A binder for this site on the bacterial transcription elongation factor GreA/GreB must complement a chemically mixed surface. Aromatic and aliphatic side chains project from the target's strands, while prolines, polar groups and charged residues lie among them and in the nearby loops. The problem is to cover the nonpolar parts without crowding them or leaving polar groups buried and unpaired.

Target sequence: MQQPNLIISSLDLDRLERLLETLPAQQAMNHPLQGELDRAEVIEPGDMPADVVTMNSTVRFRLAASGEEHSLTLVYPKDVQGDPDRISVLAPVGSALLGLKVGDQIDWPGPAGQPLRVTILEVLYQPERAGELHR

Starting minibinder, 73 residues: MIDLEKLSDEELRKLFEENREKLREVFKKYGPGPSDEMIDRIIEAWLEASFNLDRRRFFLYIFIPEIAEVLQQ

Predicted complex (target, then binder):
């Protein structure tokens, strides 16, 4: 089954396309984010549902196997800044989180090839809702 | 074959130090980026976060899966 369409703001799409253009060609060409952006449903930032993970959003999620909950902030690479609670959108977990909404589930590869089901629980901070789009 | 979840903090630190250059390359892959000094600080922050056993599996295997791959070579 194809994954549901990602929801991305026109602003985030613009910035992410420019980000990918700055990478070495071999890295950009094969990055999974390219395919995700190509199939995304694009909306204006002011129309963004509050429960969608956008760039610079903080999201809480649950790992199904352990029941553990974790929070991460999805950032552009320059903003990781040594914070282990920030994930670059270029990293696999970051790419997988972008555009999901509360209640969505996704499988990540786990140890020994066992998939790890993740459920999005809450968007704790979203720039679009907070009016902080200049980042 | 190393079970990273069962290592002591000292064993995990040694493993990170033995693989620091490979880890630096993993973190550089995900962005044009931070200086080598910043990347070293990121590596130390991830190591310290992994001393919490409840979070170790997440940080080493799930967050950036290549970290576990590097450490288990």
């Amino acid at each position: 089954m194809q994954q549901p369409n990602l929801i991305i703001s026109s602003l985030d799409l613009d910035r992410l396309e420019r980000l990918l253009e700055t990478l070495p060609a071999q890295q950009a060409m094969n990055h999974p984010l390219q395919g995700e952006l190509d199939r995304a449903e694009v909306i204006e930032p002011g129309d963004m549902p509050a429960d969608v993970v956008t760039m610079n959003s903080t999201v809480r999620f649950r790992l199904a196997a352990s029941g553990e909950e974790h929070s991460l902030t999805l950032v552009y690479p320059k903003d990781v800044q040594g914070d282990p609670d920030r994930i670059s959108v270029l990293a696999p977990v970051g790419s997988a989180l972008l555009g999901l909404k509360v209640g969505d589930q996704i499988d990540w590869p786990g140890p020994a090839g066992q998939p790890l089901r993740v459920t999005i629980l809450e968007v704790l901070y979203q720039p679009e809702r907070a009016g902080e789009l200049h980042r | 074959m190393i079970d990273l979840e069962k290592l002591s903090d000292e064993e995990l630190r040694k493993l990170f130090e033995e693989n620091r250059e490979k880890l630096r390359e993993v973190f550089k892959k995900y962005g044009p980026g931070p200086s080598d000094e910043m990347i070293d600080r990121i590596i130390e922050a991830w190591l310290e976060a992994s001393f919490n056993l409840d979070r170790r599996r997440f940080f080493l295997y799930i967050f950036i899966p290549e970290i576990a791959e590097v450490l288990q070579q």

Every structure and binding effect described here is a computational prediction, not a measurement.

## Design 1: position 58

Changing the binder's phenylalanine 58 to alanine is predicted to weaken binding. In the starting design, which is the current lead, this ring on helix 3 rests against the target's Phe61, His70 and Leu72. The variant cannot be placed reliably on the target, perhaps because a methyl group covers too little of that patch.

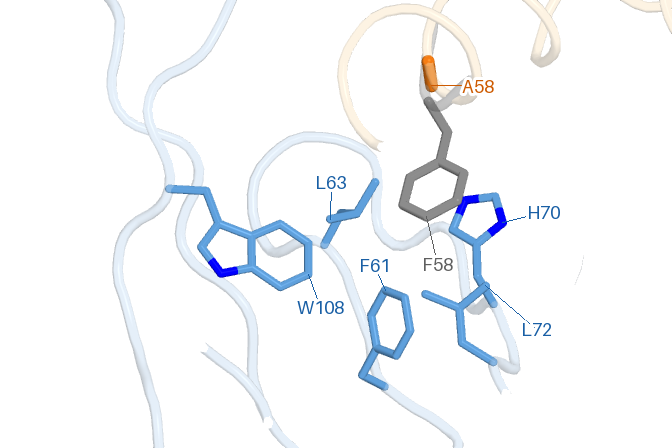
Phenylalanine 58 (gray) to alanine (orange), overlaid on the earlier pose, with target Phe61, His70 and Leu72 in blue. Throughout, dashed lines are the polar contacts of just the one model drawn; the text counts only contacts that most of the models share.

## Design 2: position 30

The substitution of tyrosine 30 to methionine scores below the current lead. On helix 1, Tyr30 lies against target Leu90, Ala91 and Pro92 and makes a backbone hydrogen bond to target Ser88. Methionine yields no dependable model of the complex; a flexible chain may be a poor replacement for a broad ring.

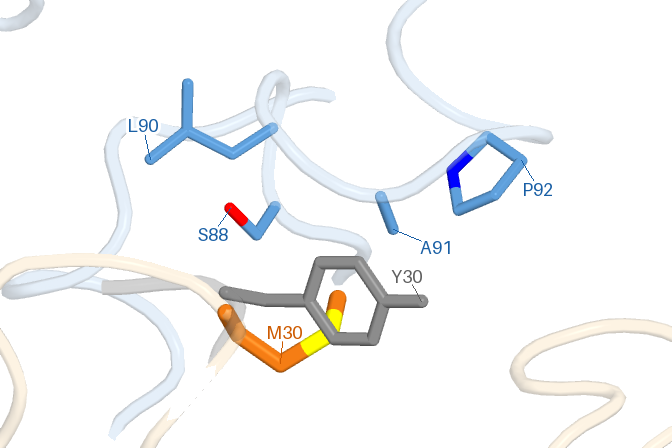
Tyrosine 30 to methionine, beside target Ser88, Leu90, Ala91 and Pro92.

## Design 3: positions 54 and 62

Together, aspartate 54 to glutamate and isoleucine 62 to leucine are expected to hurt. The loop residue Asp54 only grazes target Glu68, whereas Ile62 on helix 3 meets target Trp108 and Leu116. Both substitutions are conservative, yet the bound arrangement becomes uncertain, and neither can be blamed individually.

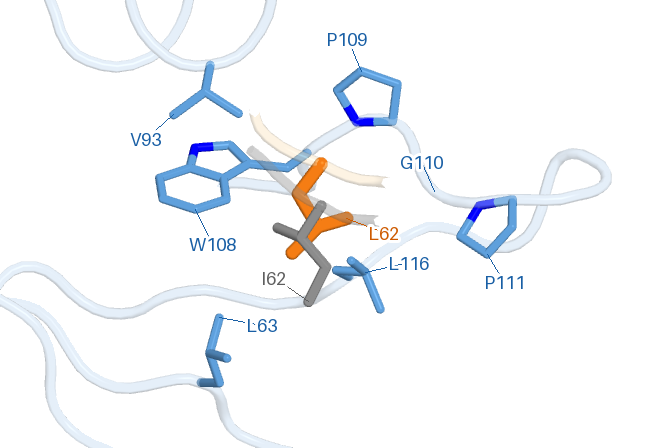
Isoleucine 62 to leucine, near target Trp108, Pro111 and Leu116.

## Design 4: position 58

With phenylalanine 58 changed to leucine, the design scores about level with the current lead, which is retained. Leu58 keeps only target His70 among the ring's partners, but binder Phe63 now reaches target Phe61, and binder Trp46 reaches target Ile87. A smaller hydrophobic residue seems tolerable when others compensate.

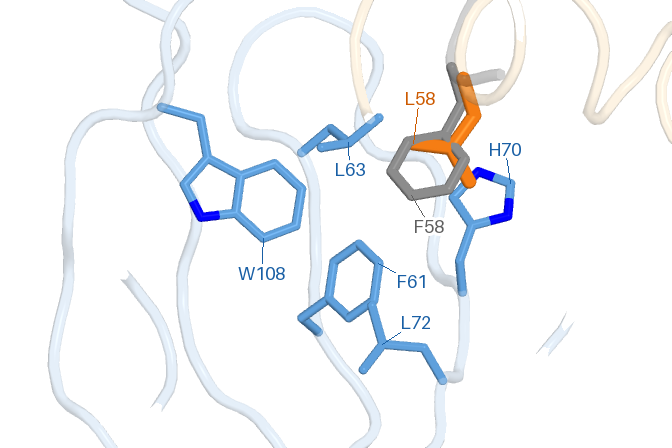
Phenylalanine 58 to leucine, with target Phe61, His70 and Leu72.

## Design 5: position 63

Changing phenylalanine 63 to alanine is predicted to strengthen binding. The ring on helix 3 contacts target Leu72 and Ile87, while alanine merely brushes target Pro92 and Val93. Elsewhere, binder Trp46 gains target Ile87 and binder Pro65 gains target Pro92, suggesting that removing the rigid ring lets surrounding residues settle. This design becomes the current lead.

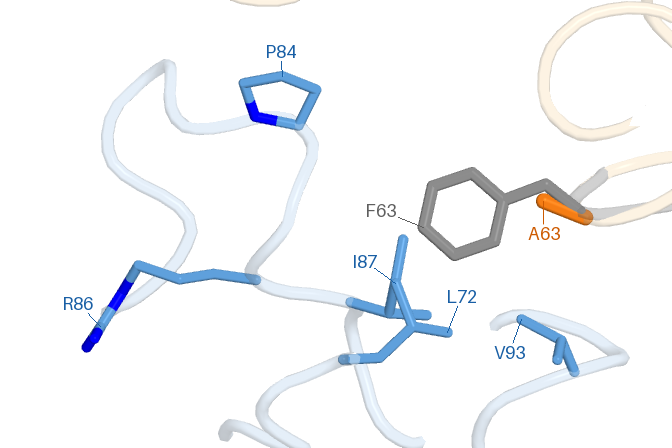
Phenylalanine 63 to alanine, among target Leu72, Ile87 and Val93.

## Design 6: position 59

A design changing phenylalanine 59 to tryptophan is inferior by the score. This helix 3 position keeps its contact with target Pro84 and adds target Leu72. The contacts do not explain the loss: touching more of the target need not mean fitting it better.

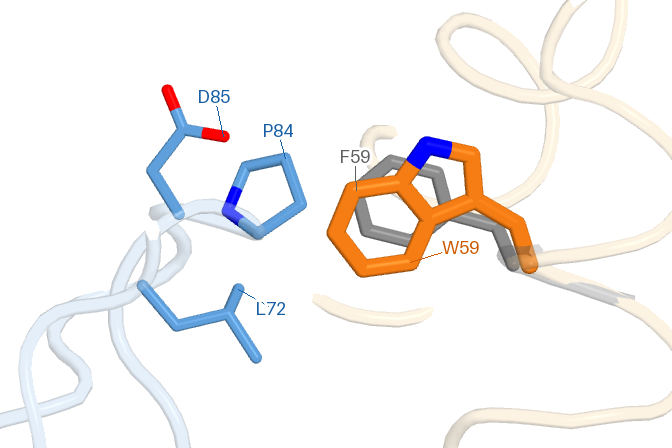
Phenylalanine 59 to tryptophan, near target Leu72, Pro84 and Asp85.

## Design 7: positions 31 and 54

With glycine 31 changed to tyrosine and aspartate 54 to arginine, the binder is predicted to bind far more tightly. Gly31, in a loop, scarcely reaches target Pro77; Tyr31 lies against target Val80 and Ser88 and hydrogen-bonds to the Ser88 backbone. Arg54, like the aspartate, only skims target Glu68 and His70. Binder Pro34 also gains target Pro77, and binder Phe58 and Ala63 gain target Val93, although Phe58 leaves Leu72.

The contacts point toward tyrosine, but a positive charge near Glu68 could also contribute, and the effects are not separated. Both substitutions join Ala63 in the current lead.

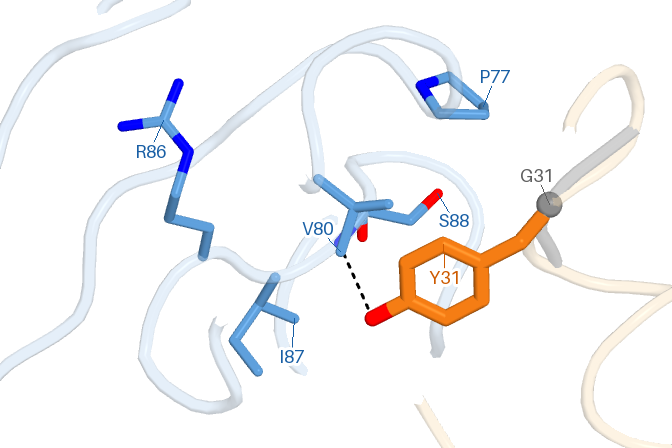
Glycine 31 to tyrosine, with target Pro77, Val80 and Ser88.

## Design 8: position 58

Phenylalanine 58 to glutamine scores far below the current lead. The ring sits among target Phe61, His70, Val93 and Trp108, whereas glutamine touches only His70, to which it hydrogen-bonds. That bond apparently cannot repay the lost nonpolar packing, consistent with the earlier tolerance of leucine but not alanine.

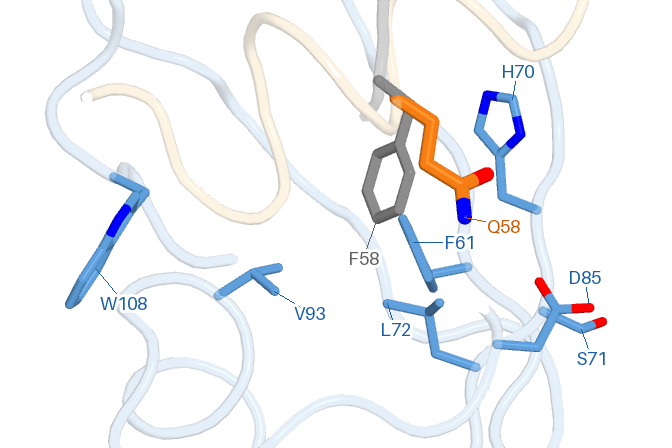
Phenylalanine 58 to glutamine, among target Phe61, His70, Val93 and Trp108.

## Design 9: position 65

Changing proline 65 to isoleucine is expected to hurt greatly. This helix 4 residue exchanges target Pro92 for Pro109. Farther away, binder Tyr31 loses its hydrogen bond to target Ser88, and binder Pro34 and Phe58 lose target Pro77 and Val93, respectively. Proline's constrained backbone may help align the whole interface.

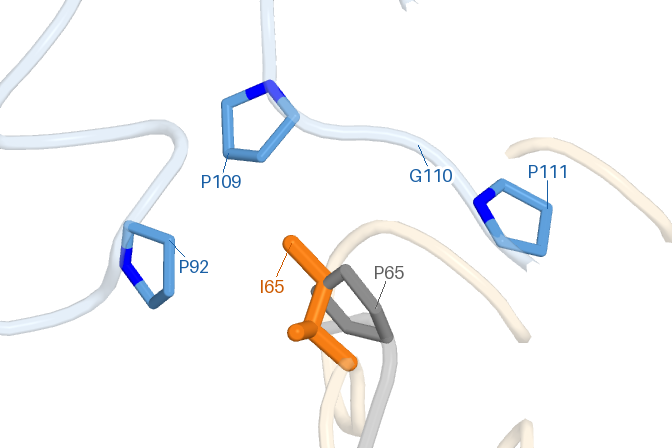
Proline 65 to isoleucine, near target Pro92 and Pro109.

## Design 10: positions 32 and 64

Combining proline 32 to asparagine with isoleucine 64 to glutamine is predicted to weaken binding sharply. Pro32 contacts target Leu23, Pro77 and Leu90; asparagine retains Leu23 and hydrogen-bonds to target Thr22. Ile64 rests on target Ala91, which glutamine hardly reaches. Both loop positions trade nonpolar packing for polar amides, a plausible cost that cannot be apportioned between them.

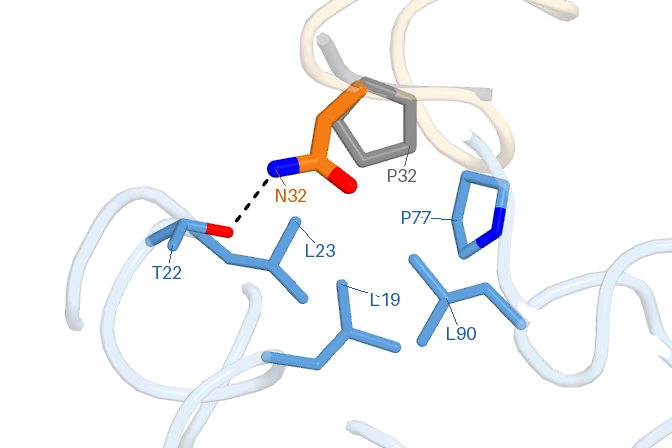
Proline 32 to asparagine, beside target Thr22, Leu23, Pro77 and Leu90.

## Design 11: position 49

The design changing alanine 49 to leucine scores below the current lead. Either side chain on helix 2 contacts target Pro84, so the added bulk finds no new partner. Crowding is possible, but the contacts reveal no clear cause.

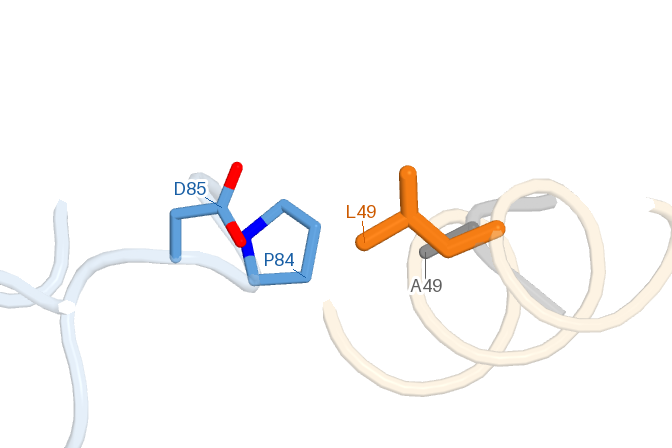
Alanine 49 to leucine, next to target Pro84 and Asp85.

## Design 12: positions 59 and 63

Pairing phenylalanine 59 to leucine with alanine 63 to asparagine gives a design far inferior by the score. In the current lead, Phe59 covers target Pro84, while Ala63 touches target Val93 and shares a hydrogen bond with it, backbone to backbone. The variant has no trustworthy bound structure, so the fate of these contacts is unknown.

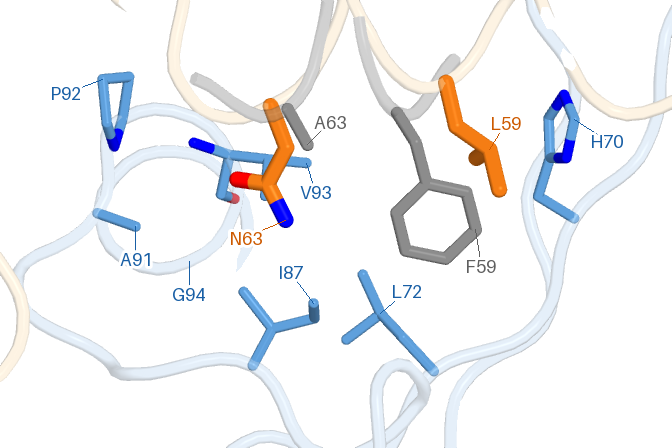
Alanine 63 to asparagine and phenylalanine 59 to leucine, overlaid on the earlier pose, with target Leu72, Ile87, Pro92 and Val93.

## Design 13: position 30

With tyrosine 30 changed to alanine, the binder is predicted to bind more weakly. The backbone hydrogen bond to target Ser88 survives, as does contact with Ala91, but target Leu90 and Pro92 lose this partner. Alongside the methionine result, this suggests that the ring's shape matters.

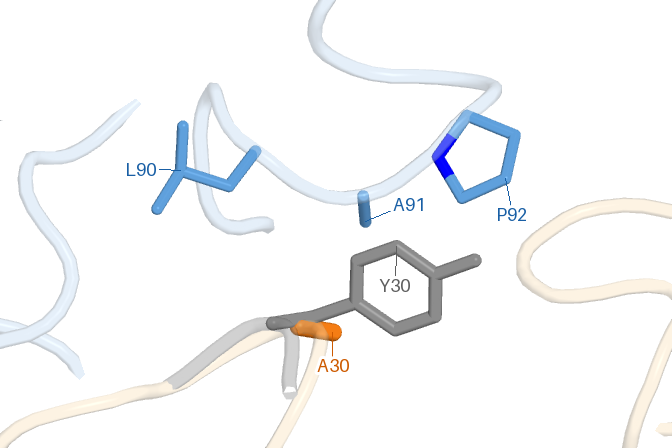
Tyrosine 30 to alanine, with target Leu90, Ala91 and Pro92.

## Design 14: position 59

Alone, phenylalanine 59 to leucine is expected to hurt. Leucine makes only glancing contact with target Pro84, and binder Ala63 loses its packing and hydrogen bond with target Val93. Since tryptophan also scores lower, phenylalanine appears well sized here. The penalty is smaller than in design 12, implying that Asn63 adds a cost there.

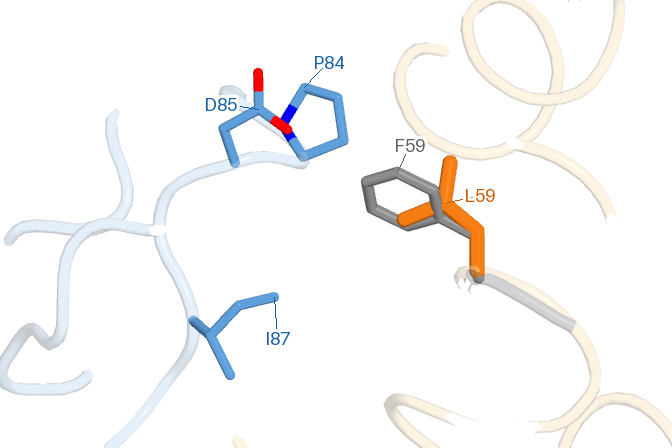
Phenylalanine 59 to leucine, near target Pro84, Asp85 and Ile87.

## Design 15: positions 30 and 45

Tyrosine 30 to phenylalanine, combined with alanine 45 to leucine, scores far below the current lead. Phe30 preserves the tyrosine's contacts. On helix 2, position 45 shifts from target Pro84 to Gly82, and binder Pro34 loses target Pro77. Leucine's bulk may displace the helix, although a role for the missing hydroxyl cannot be excluded.

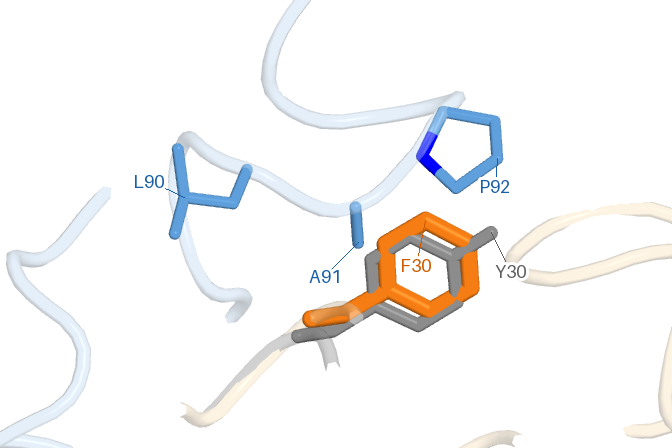
Tyrosine 30 to phenylalanine, beside target Leu90, Ala91 and Pro92.

## Design 16: position 63

Changing alanine 63 to methionine leaves predicted binding essentially unchanged. Methionine gives up the packing and backbone hydrogen bond with target Val93 but reaches target Leu72 and Ile87, apparently an even exchange. Its flexibility may suit this space better than the original phenylalanine ring. The current lead keeps alanine.

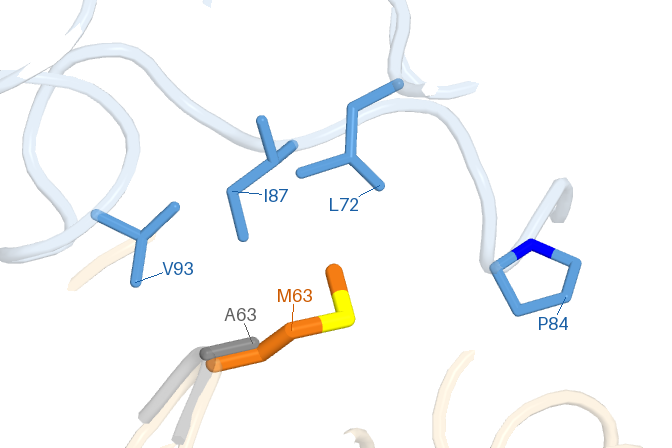
Alanine 63 to methionine, among target Leu72, Ile87 and Val93.

## What the target asks of a binder

Design 7 is the best overall and scores far above the start. It carries glycine 31 to tyrosine, aspartate 54 to arginine and phenylalanine 63 to alanine, and its interface is modelled with confidence.

Final sequence: MIDLEKLSDEELRKLFEENREKLREVFKKYYPGPSDEMIDRIIEAWLEASFNLRRRRFFLYIAIPEIAEVLQQ

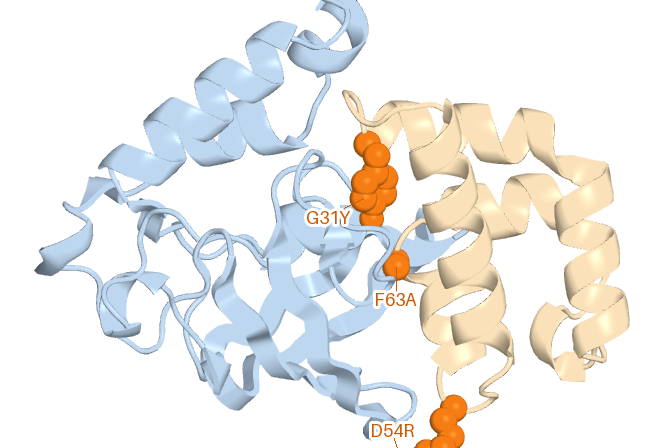
The final complex, with the target pale blue, the binder pale orange and side chains that differ from the start as orange spheres.

The predictions favor a substantial hydrophobic side chain at binder position 58, facing target Phe61, His70, Val93 and Trp108, and phenylalanine at 59 against target Pro84. They favor a ring at 30 over target Leu90 to Pro92, with Tyr31 reaching target Val80 and Ser88, though Tyr31 is assessed only together with Arg54. Position 63 suits alanine or flexible methionine, 49 prefers alanine to leucine, and 65 prefers proline to isoleucine. Binder Pro32, Ala45, Ile62 and Ile64 are worth retaining, on the less direct evidence of paired substitutions.

The predictions disfavor polar amides in place of nonpolar contacts, phenylalanine at 63, and extra bulk facing target Pro84. A new hydrogen bond or contact is not expected to be enough if it comes at the expense of the surrounding fit.